# A minibinder against a putative transcriptional regulator from Thermosipho

The starting design is a 63-residue minibinder that rests a helix and a strand against its target, a putative transcriptional regulator from Thermosipho. The structures and binding effects described here, however plausible, are computed rather than measured.

Target sequence: MYEILKIISSPQLFEVLNFLRNNPNKNPSSIARALGFHTFTVQRYLEVLERFGIVKAKVEKKVGRPSKKYTYVGGNITIDFDDILSMFDLKNKKVREKKKSLRYSYDLKGEKINGVVDIERITKLSDMEGKVLFLIPPFDSEGIQVEKIIEKVKFSEFDILSSLKKLISLEIIEVVE

Starting binder: MKLTETQLEVLKKVLRKEGKLSEEEKISDEELERAYEEILNSPKNYVKIKVQGKEIEILFSKN

Computed backbone of the complex, before any changes:
Amino acid sequence: MYEILKIISSPQLFEVLNFLRNNPNKNPSSIARALGFHTFTVQRYLEVLERFGIVKAKVEKKVGRPSKKYTYVGGNITIDFDDILSMFDLKNKKVREKKKSLRYSYDLKGEKINGVVDIERITKLSDMEGKVLFLIPPFDSEGIQVEKIIEKVKFSEFDILSSLKKLISLEIIEVVE
Amino acid sequence: MKLTETQLEVLKKVLRKEGKLSEEEKISDEELERAYEEILNSPKNYVKIKVQGKEIEILFSKN
Repeated sequence: MYEILKIISSPQLFEVLNFLRNNPNKNPSSIARALGFHTFTVQRYLEVLERFGIVKAKVEKKVGRPSKKYTYVGGNITIDFDDILSMFDLKNKKVREKKKSLRYSYDLKGEKINGVVDIERITKLSDMEGKVLFLIPPFDSEGIQVEKIIEKVKFSEFDILSSLKKLISLEIIEVVE
Repeated sequence: MKLTETQLEVLKKVLRKEGKLSEEEKISDEELERAYEEILNSPKNYVKIKVQGKEIEILFSKN
């Protein structure tokens, strides 16, 4: 939810969507080139839009690098402010890893996790999400106080809580009851 | 090879987290230094390390 709210104010997002509406099955770099945007910006938009079902993606297996191509499919998004605000209830809770089976890809220099591997699912994390997850104790532990994570990670409280709620929704971490 | 205190702490957290080690399972500085050398010398994105009698596979990025 918060990721879409961050990008929806950008006119560039709607130019990307309109381009895809008229030119389906395009990868981020070709879209960026056509519109004069940075590829990383277009890729970020498309990853968020795909998660919310506004675009769909197809991984084309070619010789060399796989390529992810996008098509506009439309739809709508509902914003639930009560659901968004419920993340502040996490401040008084403890969190821990959800499962023993979780594996991580580490960035030792960045003191963070780059991604989570669970069987066949690979989840790439943002810098903030990876730094937050690095602090979270194992699945069979008593967990860590969310307030302690907020003290250790130099991001805004809102962004940290948002990252925790996303990690919970992805079943990577859980609240300790 | 000599590790800074920061590098030792980061590596200790990685090994404890990936190995699912309890607070009672201590990791010696010698084990940490050996693990770091194996990571540096690995030609791959991963390394298998034995710590506290457990074999731990660590996946890492090359920056």

On the binder's first helix, V10, K13 and V14 gather around target F134, with V10 also touching target E111 and V14 reaching target Y106 and L108. Binder K17 forms a salt bridge with target E97, lies against Y104 and hydrogen-bonds to the backbone of I136. Binder E18 pairs with target R103 and both rests on and hydrogen-bonds to Y106. From the second helix, I39 meets target L108.

On the binder's second strand, E57 engages target R103 and L59 lies against target S105. L59 and the nearby loop residue S61 make backbone hydrogen bonds with target Y106, and S61 also bonds to target N114.

Each variant mutates the binder and is compared with the baseline, the best design up to that point.

## E18Y

With E18Y, the binder is predicted to bind more loosely. Glutamate offers a negative charge to target R103 and a hydrogen bond to Y106. The variant has no reliable pose, but a neutral tyrosine cannot keep the salt bridge, a likely reason for the loss. E18 stays.

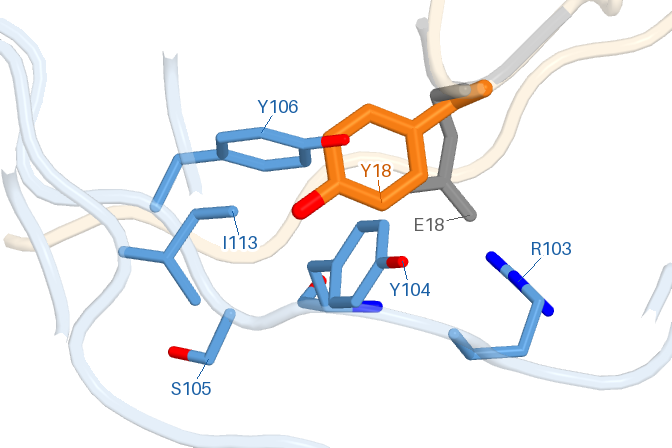
E18Y laid onto the baseline pose, with the old side chain in gray, the new one in orange and target residues, including R103 and Y106, in blue. These views use one predicted model apiece and draw its polar contacts as dashes; the description keeps to bonds found in a majority of the models.

## E57Y

Once E57Y is made, the binder is expected to grip about as tightly as the baseline. E57 makes a salt bridge and a backbone hydrogen bond with target R103. Where tyrosine sits is uncertain, but the result suggests that this charge is dispensable. The baseline is unchanged.

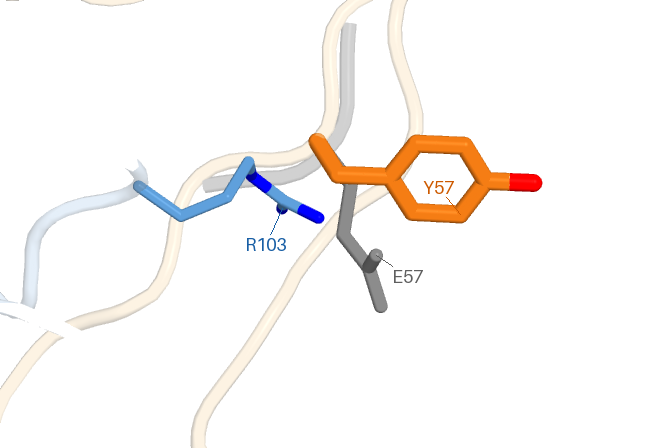
E57Y beside target R103.

## S61T

The prediction is that S61T leaves binding about the same. Threonine retains a hydroxyl and repeats serine's hydrogen bonds to target N114 and the Y106 backbone. Its extra methyl brings no evident benefit, and it is not adopted.

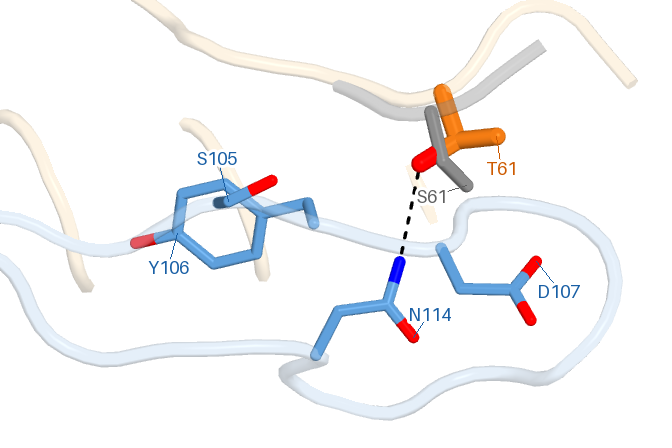
S61T with target S105, Y106, D107 and N114.

## V14W

Here V14W lowers computed binding. Valine nestles among target Y106, L108 and F134, whereas the tryptophan variant cannot be placed with confidence. An indole may be too large for this spot despite its hydrophobic surroundings. Valine stays.

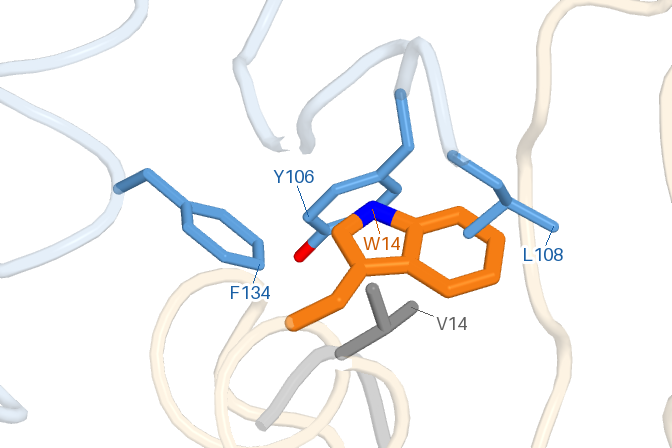
V14W superimposed on the baseline pose, with target Y106, L108 and F134.

## V14A+E18R

V14A+E18R is predicted to weaken binding and is set aside. No dependable pose emerges. Alanine would offer less surface to target Y106, L108 and F134, while arginine would bring a like charge toward target R103. Either mutation, or both, could be responsible.

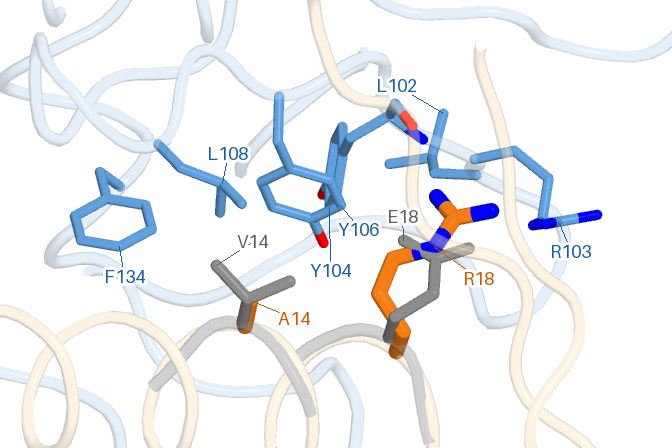
V14A+E18R laid onto the baseline pose, near target R103, Y106, L108 and F134.

## V14F

With V14F in place, the modelled binder holds the target more loosely. Phenylalanine might seem a natural partner for target Y106 and F134, yet valine's packing gives way to an uncertain pose. As with tryptophan, crowding is a reasonable inference, and V14 remains.

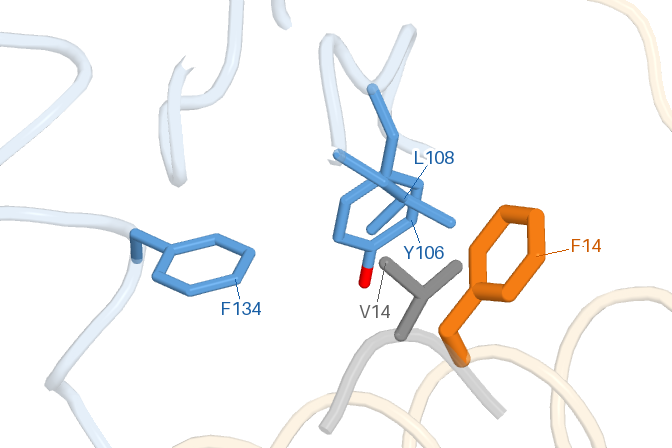
V14F among target Y106, L108 and F134.

## F60R+S61E

After F60R+S61E, the predicted grip is about that of the baseline. F60 only grazes target S105 and Y106, while S61 bonds to target Y106 and N114. The new contacts are unresolved, so tolerance of the two charges goes unexplained. Neither is kept.

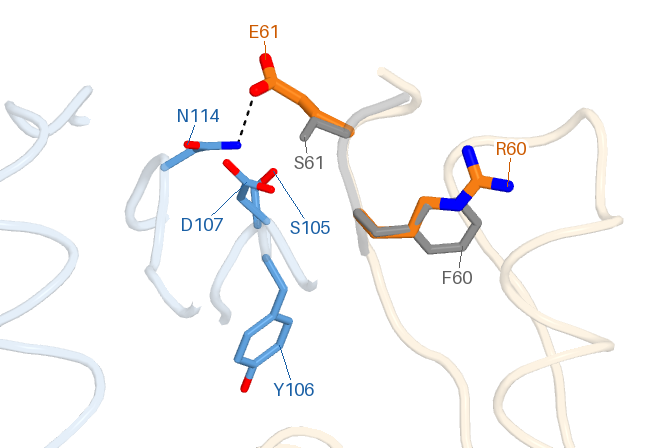
F60R+S61E alongside target S105, Y106, D107 and N114.

## E57W

E57W is expected to leave binding essentially unchanged. Tryptophan keeps the backbone hydrogen bond to target R103 and gives up the salt bridge. Together with E57Y, this suggests that R103's pairing with binder E57 matters less than its pairing with E18. The baseline stands.

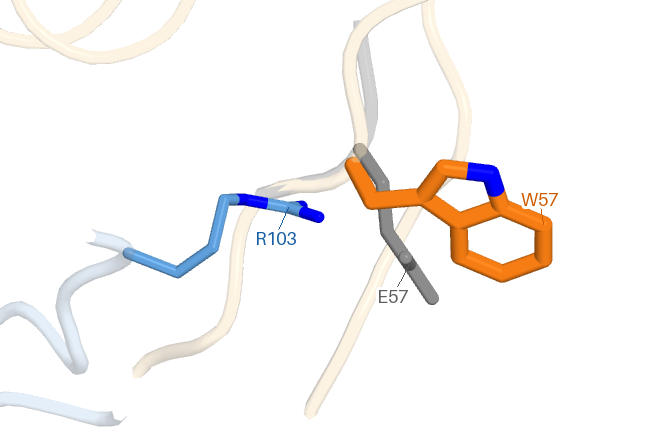
E57W next to target R103.

## K13R+Y36I

Here K13R+Y36I keeps predicted binding steady. Arginine preserves lysine's contact with target F134 and adds a salt bridge to E111, while binder position 36 has no lasting target contact either way. A surface salt bridge often barely repays the cost of shedding water, which may apply here. The pair is not retained.

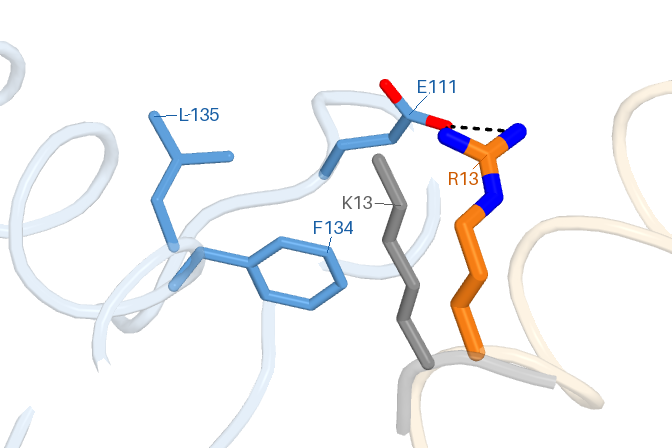
K13R with target E111, F134 and L135.

## S61V

S61V is predicted to strengthen binding greatly. The backbone hydrogen bond with target Y106 persists, while packing against target N114 replaces the hydrogen bond to it. Valine has nearly the shape of threonine, which brought no gain, but carries a methyl in place of the hydroxyl. The site therefore seems to favor a compact, wholly nonpolar side chain. S61V enters the baseline.

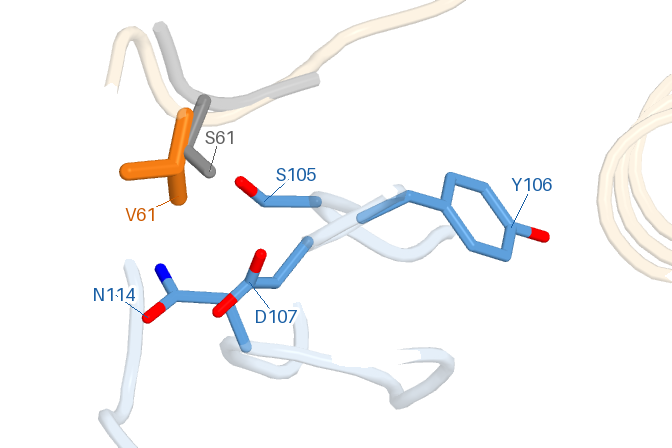
S61V beside target S105, Y106, D107 and N114.

## V61G

With V61G, the binder is modelled as binding far more loosely. Glycine merely brushes target S105, Y106 and N114, losing both valine's packing and its backbone bond. Binder E18 also loses a hydrogen bond that it makes to the target Y104 backbone in the baseline. Glycine's flexibility probably compounds the missing side chain, and V61 stays.

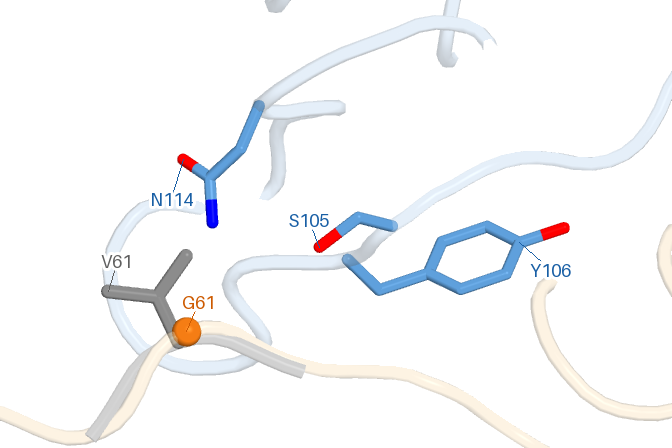
V61G near target S105, Y106 and N114.

## Y36V+F60I

Once Y36V+F60I is made, the expected grip is much weaker than the baseline's. Position 36 still has no steady target contact. I60 trades phenylalanine's glancing contacts for packing on target L108, and binder I58 now meets target Y106. However, binder E18 loses its salt bridge to R103 and its bond to the Y104 backbone. These losses may outweigh the added packing, though neither mutation can be singled out. Both are dropped.

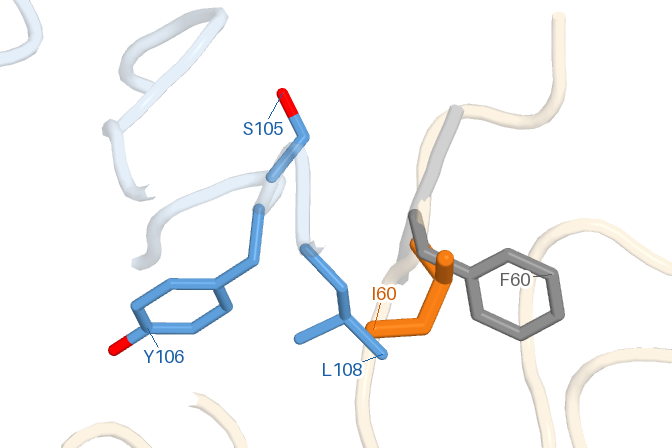
F60I with target S105, Y106 and L108.

## I39W

The prediction is that I39W weakens binding sharply. Isoleucine rests against target L108, and the tryptophan variant yields no trustworthy pose. The larger ring may crowd the interface or disturb the binder's own fold. I39 is retained.

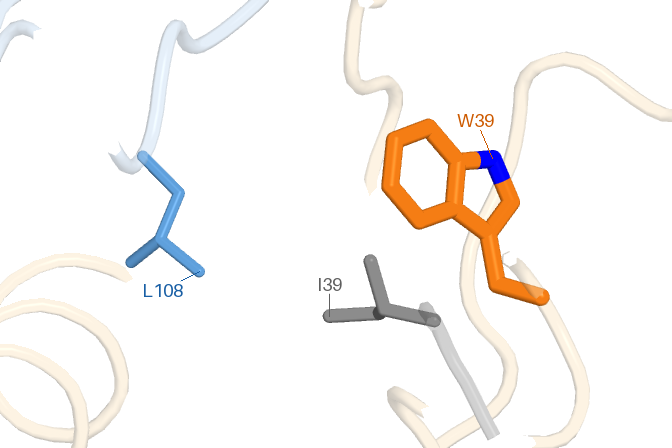
I39W beside target L108.

## K17I+V61F

Here K17I+V61F lowers computed binding by a wide margin. In the baseline, K17 lays its long chain against target Y104, Y106, I113 and F134 while bonding to E97 and the I136 backbone. Isoleucine lacks that reach and charge, and phenylalanine may overfill valine's place by target N114. With no reliable pose and two mutations together, the cause remains open. Neither is kept.

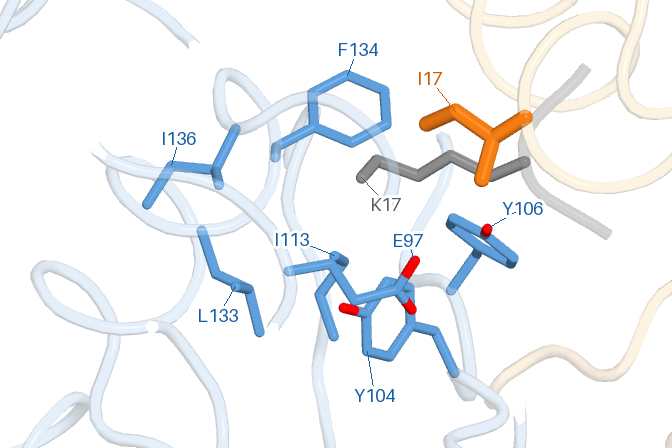
K17I among target E97, Y104, Y106, I113, F134 and I136.

## L15I+V61T

L15I+V61T is predicted to weaken binding and is not adopted. Neither residue at position 15 steadily touches the target. T61 keeps valine's backbone bond and packing and adds a hydrogen bond to target N114. Elsewhere, binder K13 gains a salt bridge with target E111, and binder V10 loses contact with F134. The result fits a nonpolar preference at position 61, although L15I may contribute.

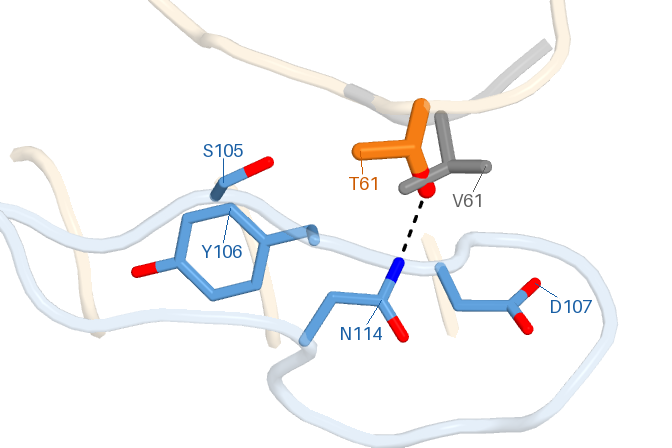
V61T alongside target S105, Y106, D107 and N114.

## L11T

With L11T, the binder is expected to bind more loosely. Leucine only skims target L108, and threonine makes no lasting contact. Binder Y36 now meets L108, but binder K17 loses its packing on F134 and binder E57 its salt bridge to R103. These scattered changes suggest that L11 helps position its neighbors, a task less suited to a small polar residue. Leucine stays.

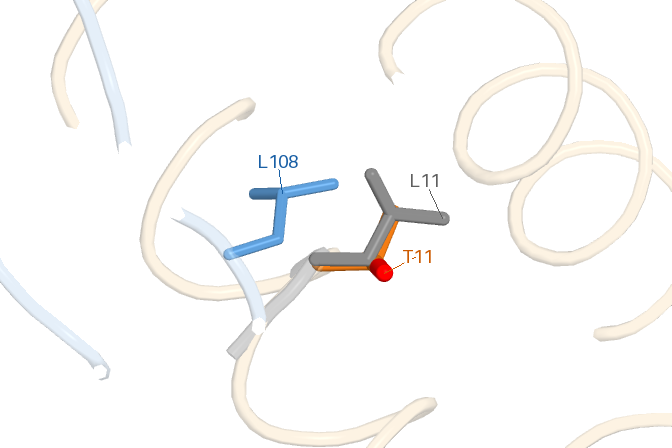
L11T near target L108.

## E18V

After E18V, the predicted grip is far looser than the baseline's. The variant's pose is uncertain, but a valine side chain can supply neither the salt bridge to target R103 nor the hydrogen bonds to Y106 and the Y104 backbone. Along with E18Y, this points to a need for glutamate's carboxylate, which is kept.

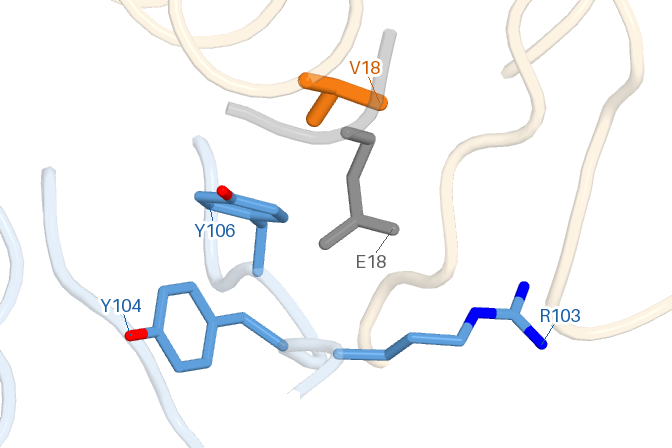
E18V with target R103, Y104 and Y106.

## Q52L+L59I

Q52L+L59I is expected to strengthen binding. I59 keeps leucine's contact with target S105 and its backbone bond with Y106, and also reaches target V117. Isoleucine branches close to the backbone, a shape that suits strands. Position 52 has no steady target contact before or after, so L59I is the likelier contributor, but its effect is not isolated. Both mutations join the baseline.

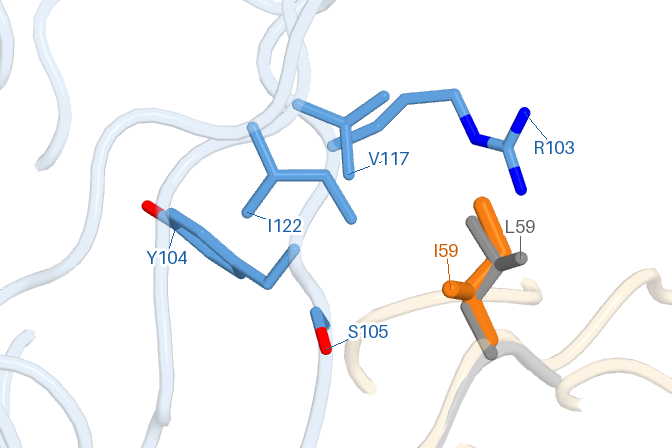
L59I near target S105, V117 and I122.

## K13I

Here K13I raises predicted binding and is carried forward. Lysine and isoleucine both lie against target F134, so the contacts alone do not explain the gain. Isoleucine may cover the aromatic ring better, without holding a charged group beside it. That reading also fits the lack of gain from the arginine-containing variant.

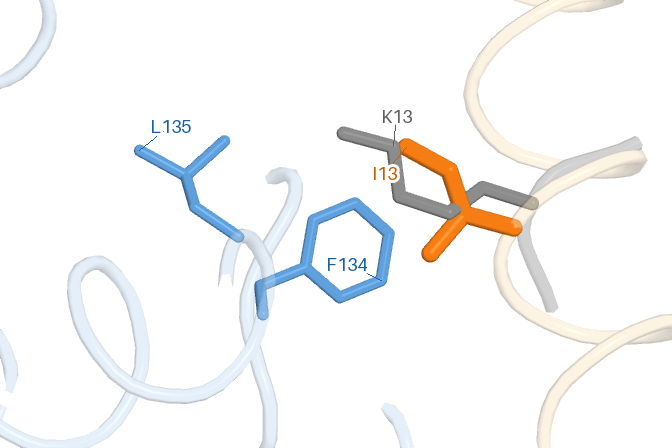
K13I beside target F134 and L135.

## The final design and what the target favors

The best design is K13I+Q52L+L59I+S61V. It is predicted to bind far more strongly than the starting design, and its interface is modelled with confidence.

Final binder: MKLTETQLEVLKIVLRKEGKLSEEEKISDEELERAYEEILNSPKNYVKIKVLGKEIEIIFVKN

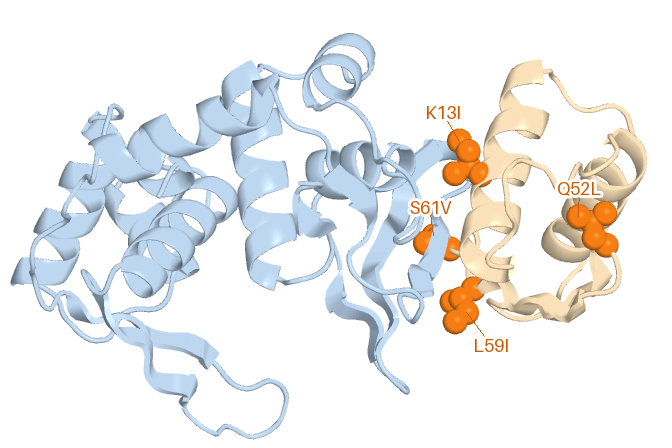
The final complex, with the target in pale blue, the binder in pale orange and the side chains of K13I, Q52L, L59I and S61V as orange spheres.

The predictions favor a helix that surrounds target F134 with modest aliphatic side chains: V10, I13 and V14. Beside them belong two charged residues, K17 to lie along the target's aromatic rings and reach E97, and E18 to engage target R103, Y104 and Y106.

They also favor backbone pairing with target Y106 through compact, branched, nonpolar residues, with I59 against target S105 and V117, and V61 against target D107 and N114. Binder position 57 tolerates aromatic replacements. In the final model, binder K20 also bonds to the backbone of target K100 and L102, and binder N63 touches target K109, though neither position is tested.

The changes to avoid, by these predictions, are large aromatics at binder positions 14 and 39, replacement of E18, glycine at 61 and threonine at 11. Added polar contacts bring no evident reward in these variants, whereas the computed gains accompany well-fitting nonpolar side chains, with K17 and E18 left intact.